The target is a secretion system C-terminal sorting domain-containing protein from the Bacteroidota/Chlorobiota group.

Target sequence: MKKLFFFICLLSLSSVSFSQKKESNKNFEVYPNPAIDYLNIKFDGKSNIMNKSFSVHSLIGNKVDITTENLSENTIRISLRDLNSGFYFLSLTDKSTERREIVKFLKIN

Starting nanobody, numbered sequentially rather than by an antibody scheme: EVQLVESGGGLVQPGRSLTLSCAASGSNFEDYLYGWYRQAPGKQRELVAAIFLKWTEYADSVKGRFTISRDNAKNSIYLQMNSLRPEDTALYYCAREGDEPGGMDYWGQGTQVTVSS

Co-folded model of the target and the binder:
């Protein structure tokens, strides 16, 4: 069981490889994590990206202002440049089904 | 059904250390983000430290002095507080992310830390 995608959480270094998160039947990927200046949300080819809405919330629960751009037909990029370092929640909602997914990410400098 | 129980608070002199513990109930302990928060009288509650997997975050005011950790076998989260200062005096809460979007929804009752001569 791979536990980890811990490449570096803090400024200086690191070190240790790690191992697991189970991804079962999600139709999107969020990367990188940890993130510096941006976060990408890549949907599989079956998804209608126009039916998705999303928000980012701090650990206190406050919705934070974000800006986005479409990198391609199936990939959205969120700019993190104006966010303080720390943990955040990405909430992704399918507008047609109202299904909601939550992804934790770490913003670093 | 999620319960968080803090312990380890107390009265200590400046410069000394304390370790806070938080016992979490429920299954799938290691899948969740946990944090320590504190609230001093008359002030807003503020994040002290958070942990998810091996990744950690600290408030600037505690970096280098405080260390958050967890023990998956004991379903416990810890806050090692070194070089304590009077301004660290507060009620310290353990928290876990919620099952719904955005934020920390489960909170303990808090443990008091008082740093005073």
């Amino acid at each position: 069981m791979k536990k980890l995608f811990f490449f570096i959480c803090l400024l200086s270094l690191s070190s240790v490889s790690f191992s697991q998160k189970k991804e079962s039947n999600k139709n999107f990927e969020v990367y990188p994590n940890p993130a510096i200046d941006y976060l990408n949300i890549k949907f599989d080819g079956k998804s209608n990206i126009m039916n998705k809405s999303f928000s980012v919330h701090s650990l206190i629960g406050n919705k934070v202002d974000i800006t986005t751009e479409n990198l391609s037909e199936n990939t959205i990029r969120i700019s993190l440049r104006d966010l303080n370092s720390g943990f955040y929640f990405l909430s992704l909602t399918d507008k047609s089904t109202e299904r909601r997914e939550i992804v934790k990410f770490l913003k670093i400098n | 059904e999620v319960q968080l129980v803090e312990s380890g608070g107390g009265l200590v002199q400046p410069g000394r250390s304390l370790t806070l513990s938080c016992a979490a109930s429920g299954s799938n302990f290691e899948d969740y983000l946990y944090g320590w928060y504190r609230q001093a009288p008359g002030k807003q509650r503020e994040l002290v430290a958070a942990i998810f997997l091996k990744w950690t975050e600290y408030a600037d005011s505690v970096k280098g002095r405080f260390t958050i950790s967890r023990d998956n076998a004991k379903n416990s989260i810890y806050l090692q507080m070194n070089s304590l200062r009077p301004e660290d005096t507060a009620l310290y809460y353990c928290a876990r992310e919620g099952d719904e979007p955005g934020g920390m929804d489960y909170w303990g009752q808090g443990t008091q830390v008082t740093v005073s001569s």

All structures and binding effects described here are computed, and none has been measured.

## Variant 1

What happens when the binder's CDR2 takes the mutations F52→L and W55→K?

Result: Computed binding goes down. In the starting design, F52 rests against target F87 and K104, while W55 covers target N33, P34, F87 and L106. The variant has no reliable placement on the target. Removing two aromatic rings from a largely hydrophobic patch is a plausible cause, though their effects cannot be separated.

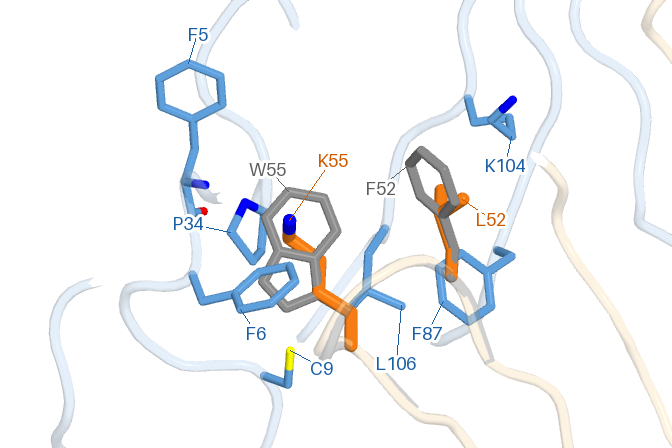
F52→L and W55→K are overlaid on the earlier pose, with old side chains in gray, new ones in orange and target residues, including P34, F87, K104 and L106, in blue. Throughout, dashed lines are the polar contacts of just the one model drawn; the description keeps to bonds found in a majority of the models.

## Variant 2

How does the design fare with E97→Q and G103→Y in CDR3?

Result: It comes out behind in the prediction. Binder E97 lies against target F89 and forms a salt bridge with target K104, while G103 only grazes F89. The new contacts are uncertain, but glutamine lacks the charge for that bridge, and tyrosine may crowd the loop.

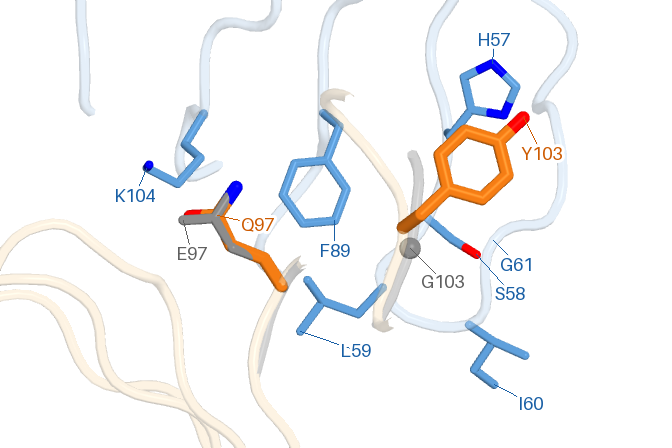
E97→Q and G103→Y are overlaid on the earlier pose near target H57, L59, F89 and K104.

## Variant 3

What is the effect of E57→M in CDR2 together with M104→R in CDR3?

Result: The modelled interface deteriorates sharply. Binder E57 normally contacts target G86 and F87 and hydrogen-bonds to the F87 backbone, while M104 brushes target L59. No dependable pose emerges, so the cause is unclear, although a new charge near that hydrophobic leucine could contribute.

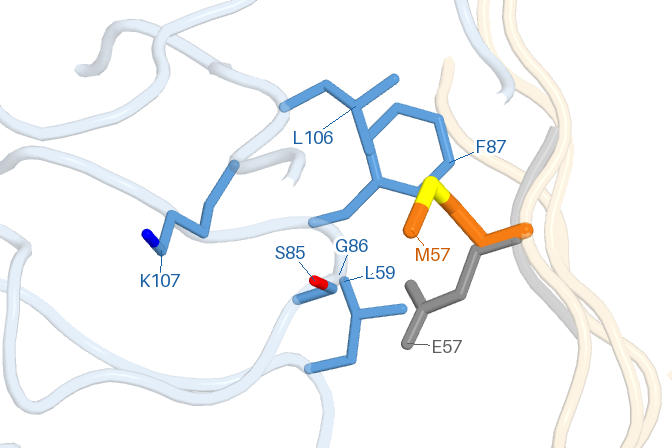
E57→M is superimposed on the earlier pose beside target S85, G86 and F87.

## Variant 4

Do L33→Y in CDR1 and E100→G in CDR3 help or hurt?

Result: The pair is expected to hurt, and the starting design remains the current lead. Binder L33 nestles among target L59, F87 and K104, whereas E100 has no lasting contact. The variant cannot be placed with confidence. Tyrosine may be too bulky for the leucine's space, but neither mutation is tested alone.

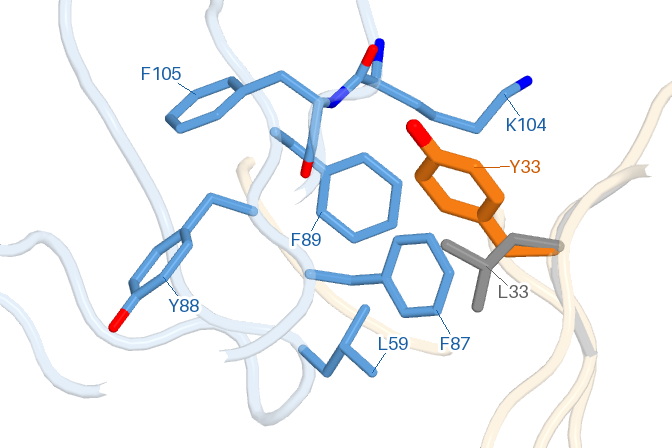
L33→Y is overlaid on the earlier pose among target L59, F87, F89 and K104.

## Variant 5

What does the single CDR2 mutation F52→W do?

Result: Computed binding goes up, and this variant becomes the current lead. Tryptophan meets the same target residues as phenylalanine, F87 and K104, while the binder's pose shifts. Its larger ring probably covers more of the target's phenyl ring and the hydrocarbon stem of the lysine.

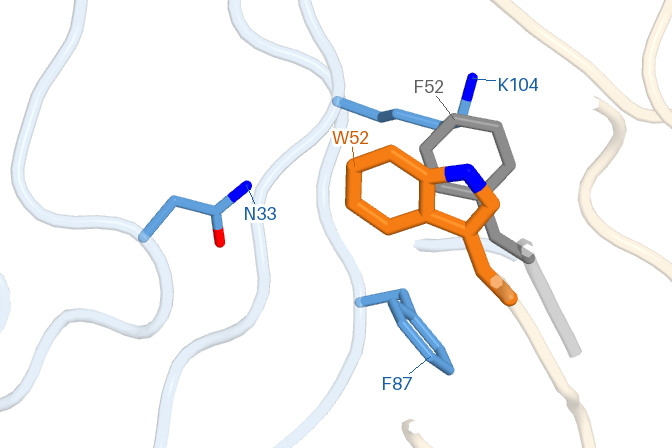
F52→W is shown with target N33, F87 and K104.

## Variant 6

With W52 in place, what follows from T56→M in CDR2 and E100→G in CDR3?

Result: The modelled interface improves, and both mutations join the current lead. Binder position 56 only skims target F87 before and after, and G100 gains a faint contact with target I102.

Other changes are indirect. The backbone of binder D31 gains a hydrogen bond to target K104, and W52 adds contacts with target N33 and F105, while P101 loses its packing against target F89 and I102. The loops may be settling differently, but neither mutation can take sole credit.

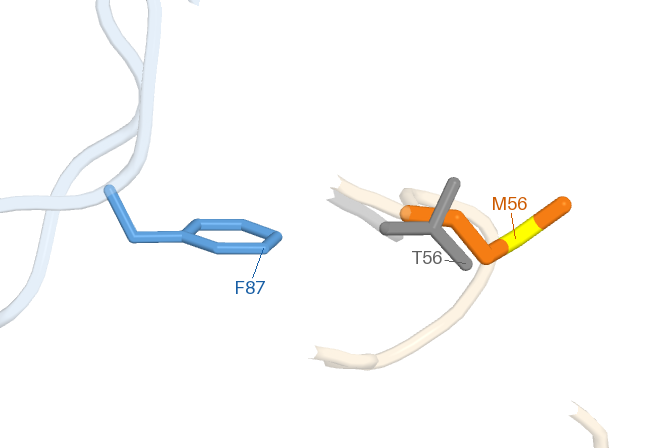
T56→M is shown beside target F87.

## Variant 7

How do W55→F in CDR2 and E97→V in CDR3 affect the prediction?

Result: Computed binding falls steeply. In the current lead, W55 lies against target P34, F87 and L106, and E97 contacts target F89 and pairs with K104. The variant finds no trustworthy pose. Valine cannot form the salt bridge and phenylalanine offers a smaller ring, so two anchors may weaken at once.

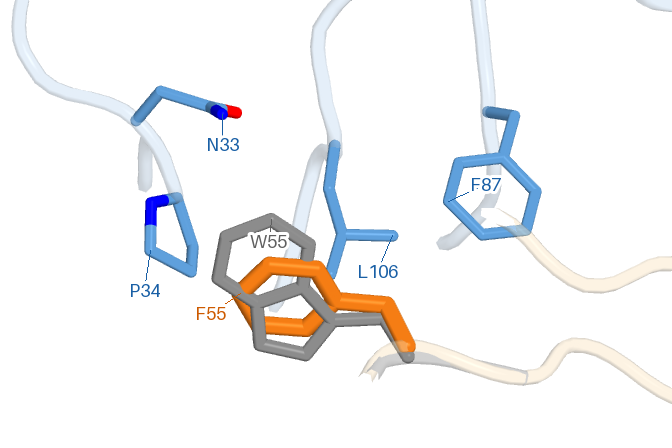
W55→F is superimposed on the earlier pose with target N33, P34, F87 and L106.

## Variant 8

Where does a design with W55→V in CDR2 and G103→L in CDR3 stand?

Result: It falls behind the current lead in the prediction. Valine keeps contact with target F87 and L106 but loses P34. Leucine settles against target H57, F89 and I102, where glycine only brushes F89. The pose also shifts, and binder D31 loses its hydrogen bond to target K104. The added CDR3 contacts apparently do not offset these losses.

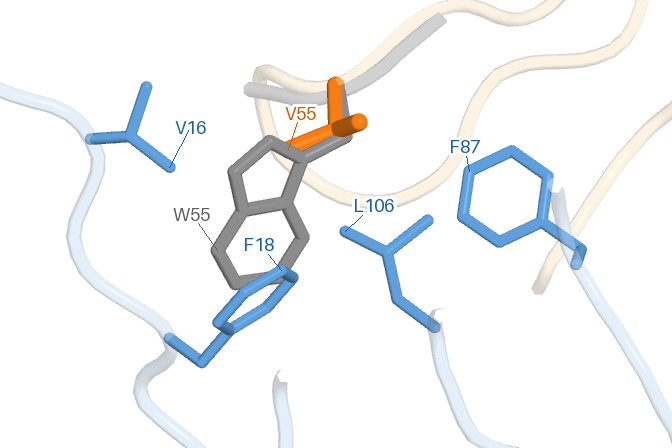
W55→V is shown with target V16, F18, F87 and L106, with the old binder overlaid on the new pose.

## Variant 9

What does G100→F in CDR3 do on its own?

Result: This mutation is expected to hurt. Glycine grazes target I102, and phenylalanine makes only glancing contact with target R100 and I102. These contacts do not explain the decline. Perhaps the ring stays exposed, or the loop prefers a smaller residue.

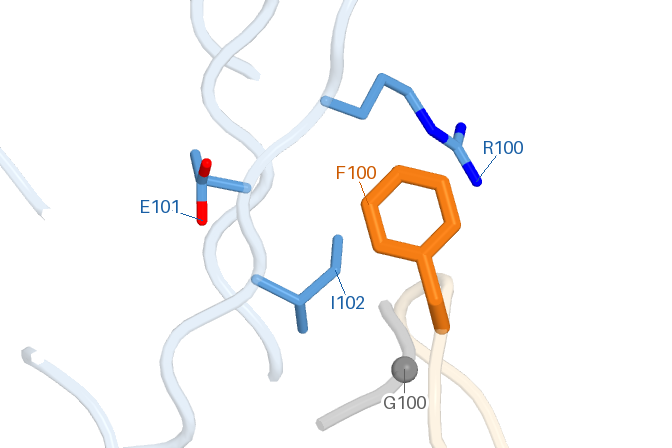
G100→F is shown near target R100, E101 and I102.

## Variant 10

How does the interface respond to G102→S in CDR3?

Result: Computed binding stays about level, and the current lead keeps G102. Glycine lightly touches target H57, S58, L59, G61 and F89, while serine retains only the touch on F89. Binder W52 also loses its contact with target F105, so these peripheral contacts seem to contribute little.

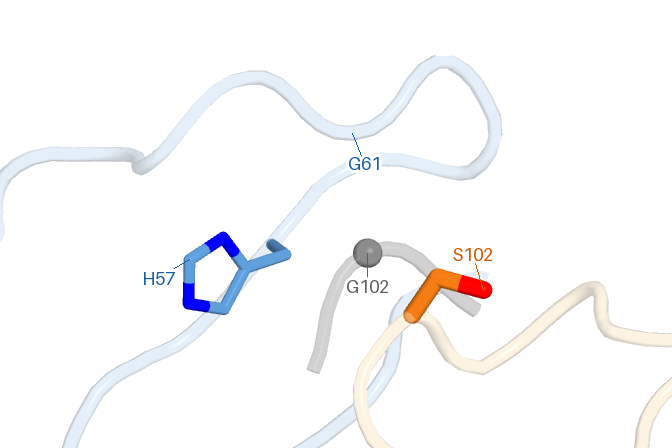
G102→S is shown with target H57 and G61.

## Variant 11

What comes of E57→S in CDR2 combined with G100→S in CDR3?

Result: The variant comes out ahead in the prediction, and both serines enter the current lead. S57 still rests on target F87, but lacks glutamate's backbone hydrogen bond and its contact with target G86. Position 100 gives up its faint touch on target I102, and binder W52 loses target N33 and F105.

The contacts do not account for the gain. One possibility is that serine costs less to bury beside F87 than a charged glutamate, but the two mutations are not separated.

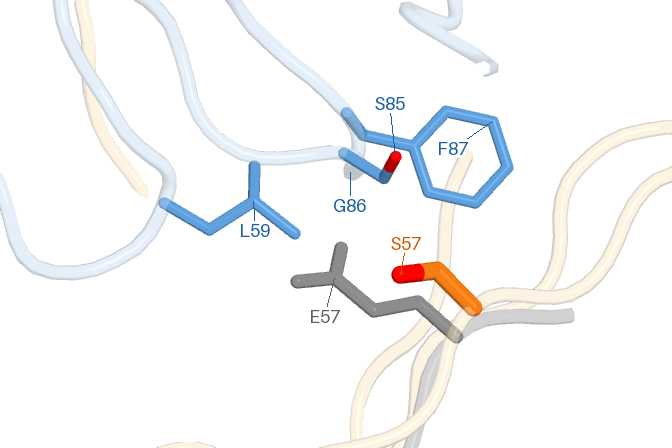
E57→S is shown with target L59, S85, G86 and F87.

## Variant 12

Which way does computed binding move with S57→G in CDR2 and P101→K in CDR3?

Result: It goes down by a large margin. In the current lead, S57 sits against target F87, and P101 skims target R100 and I102. The variant's placement is uncertain. Both mutations could loosen their loops, and lysine may also be repelled by the positive charge of target R100.

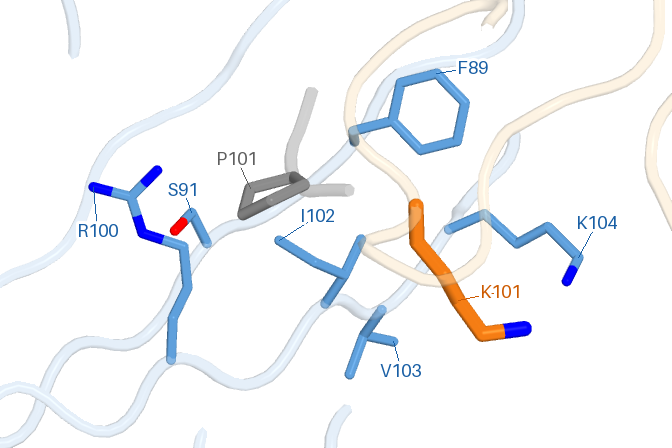
P101→K is overlaid on the earlier pose near target F89, R100, I102 and K104.

## Variant 13

What happens when CDR2 carries W52→L and W55→I?

Result: The modelled interface deteriorates greatly. L52 still reaches target F87 and K104, and I55 keeps target F87 and L106 but loses P34. Binder L33 also loses contact with target K104. Although many partners remain, smaller aliphatic side chains probably cannot match the broad, flat surfaces of the tryptophans.

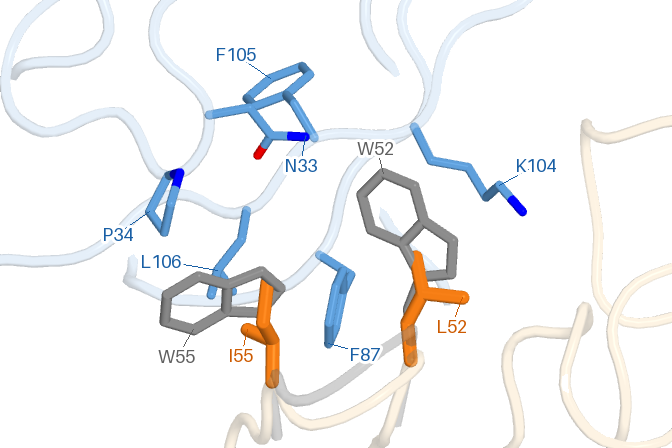
W52→L and W55→I are shown with target P34, F87, K104 and L106.

## Variant 14

Are L33→V in CDR1 and M56→D in CDR2 expected to help or hurt?

Result: Together they are expected to hurt. Leucine spans target L59, F87 and K104, but the shorter valine reaches only L59. Position 56 just brushes target F87 with either residue. The lost reach is a likely cause, though aspartate's charge may also matter.

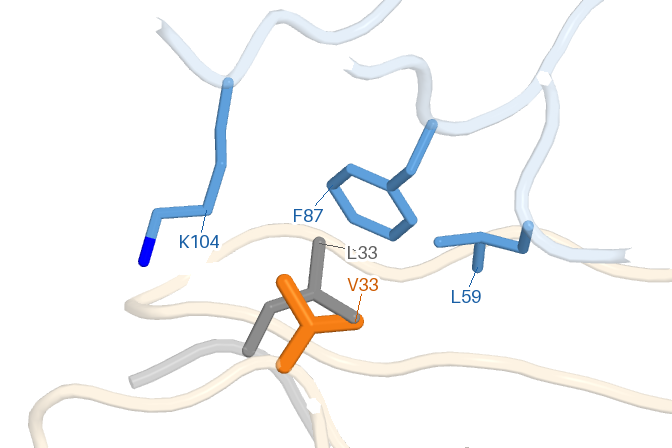
L33→V is shown with target L59, F87 and K104.

## Variant 15

How does W52→L fare when paired with S57→N in CDR2?

Result: The pair comes out behind in the prediction. Leucine keeps tryptophan's partners, target F87 and K104, and asparagine contacts target G86 as well as serine's partner F87. Reduced surface at position 52 would fit the earlier preference for tryptophan over phenylalanine, although a cost from asparagine cannot be excluded.

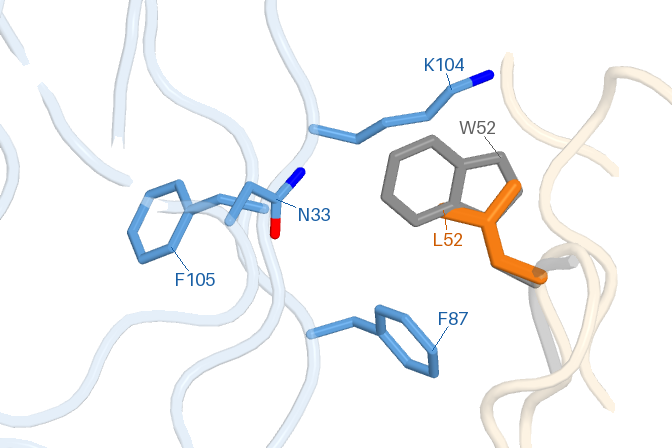
W52→L is shown with target N33, F87, K104 and F105.

## Variant 16

What is the effect of G103→Q alone in CDR3?

Result: Computed binding is essentially unchanged, and the current lead retains G103. Both residues only graze target F89, suggesting that this position has room for glutamine but gains nothing from it.

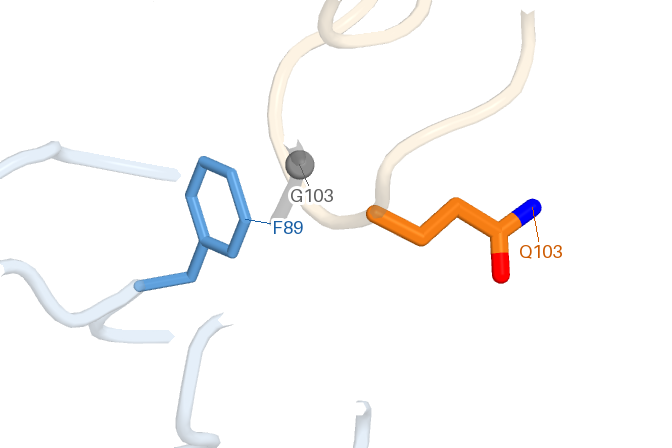
G103→Q is shown beside target F89.

## The best design

Variant 11 is the best overall, differing from the start by F52→W, T56→M, E57→S and E100→S. It comes out far ahead of the starting design in the prediction, and its interface is modelled with moderate confidence.

Final sequence: EVQLVESGGGLVQPGRSLTLSCAASGSNFEDYLYGWYRQAPGKQRELVAAIWLKWMSYADSVKGRFTISRDNAKNSIYLQMNSLRPEDTALYYCAREGDSPGGMDYWGQGTQVTVSS

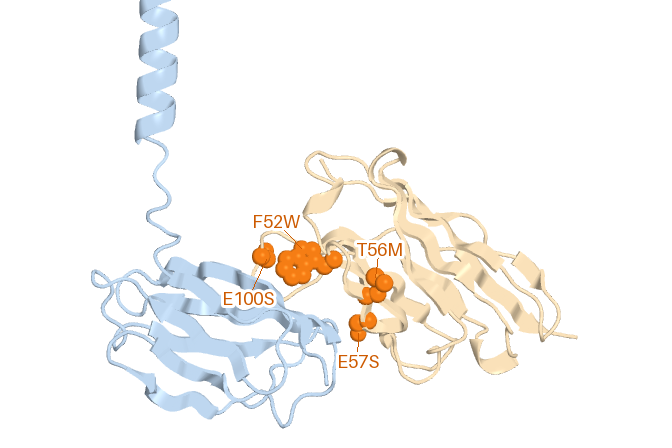
The final complex shows the target in pale blue and the binder in pale orange, with side chains that differ from the start as orange spheres.

## What this target wants from a binder

The predictions favor broad hydrophobic coverage of target F87 and its neighbors. Tryptophan suits binder position 52, against target F87 and K104, and position 55, against target P34, F87 and L106. Leucine at 33 bridges target L59, F87 and K104, while glutamate at 97 supplies the salt bridge to K104. Of these preferences, only that for W52 is isolated by a single mutation.

Around this core, binder Y37 hydrogen-bonds to the backbone of target L59, L47 meets target L59 and I60, A50 meets F87, and M104 meets F89. Small polar serines at binder positions 57 and 100 are favored as a pair, with methionine retained at 56. Serine at 102 and glutamine at 103 are each tolerated.

The predictions argue against shrinking either tryptophan, resizing L33, neutralizing E97 or placing phenylalanine at 100. Positive charges at binder positions 101 and 104 also look risky, though each appears only alongside another mutation.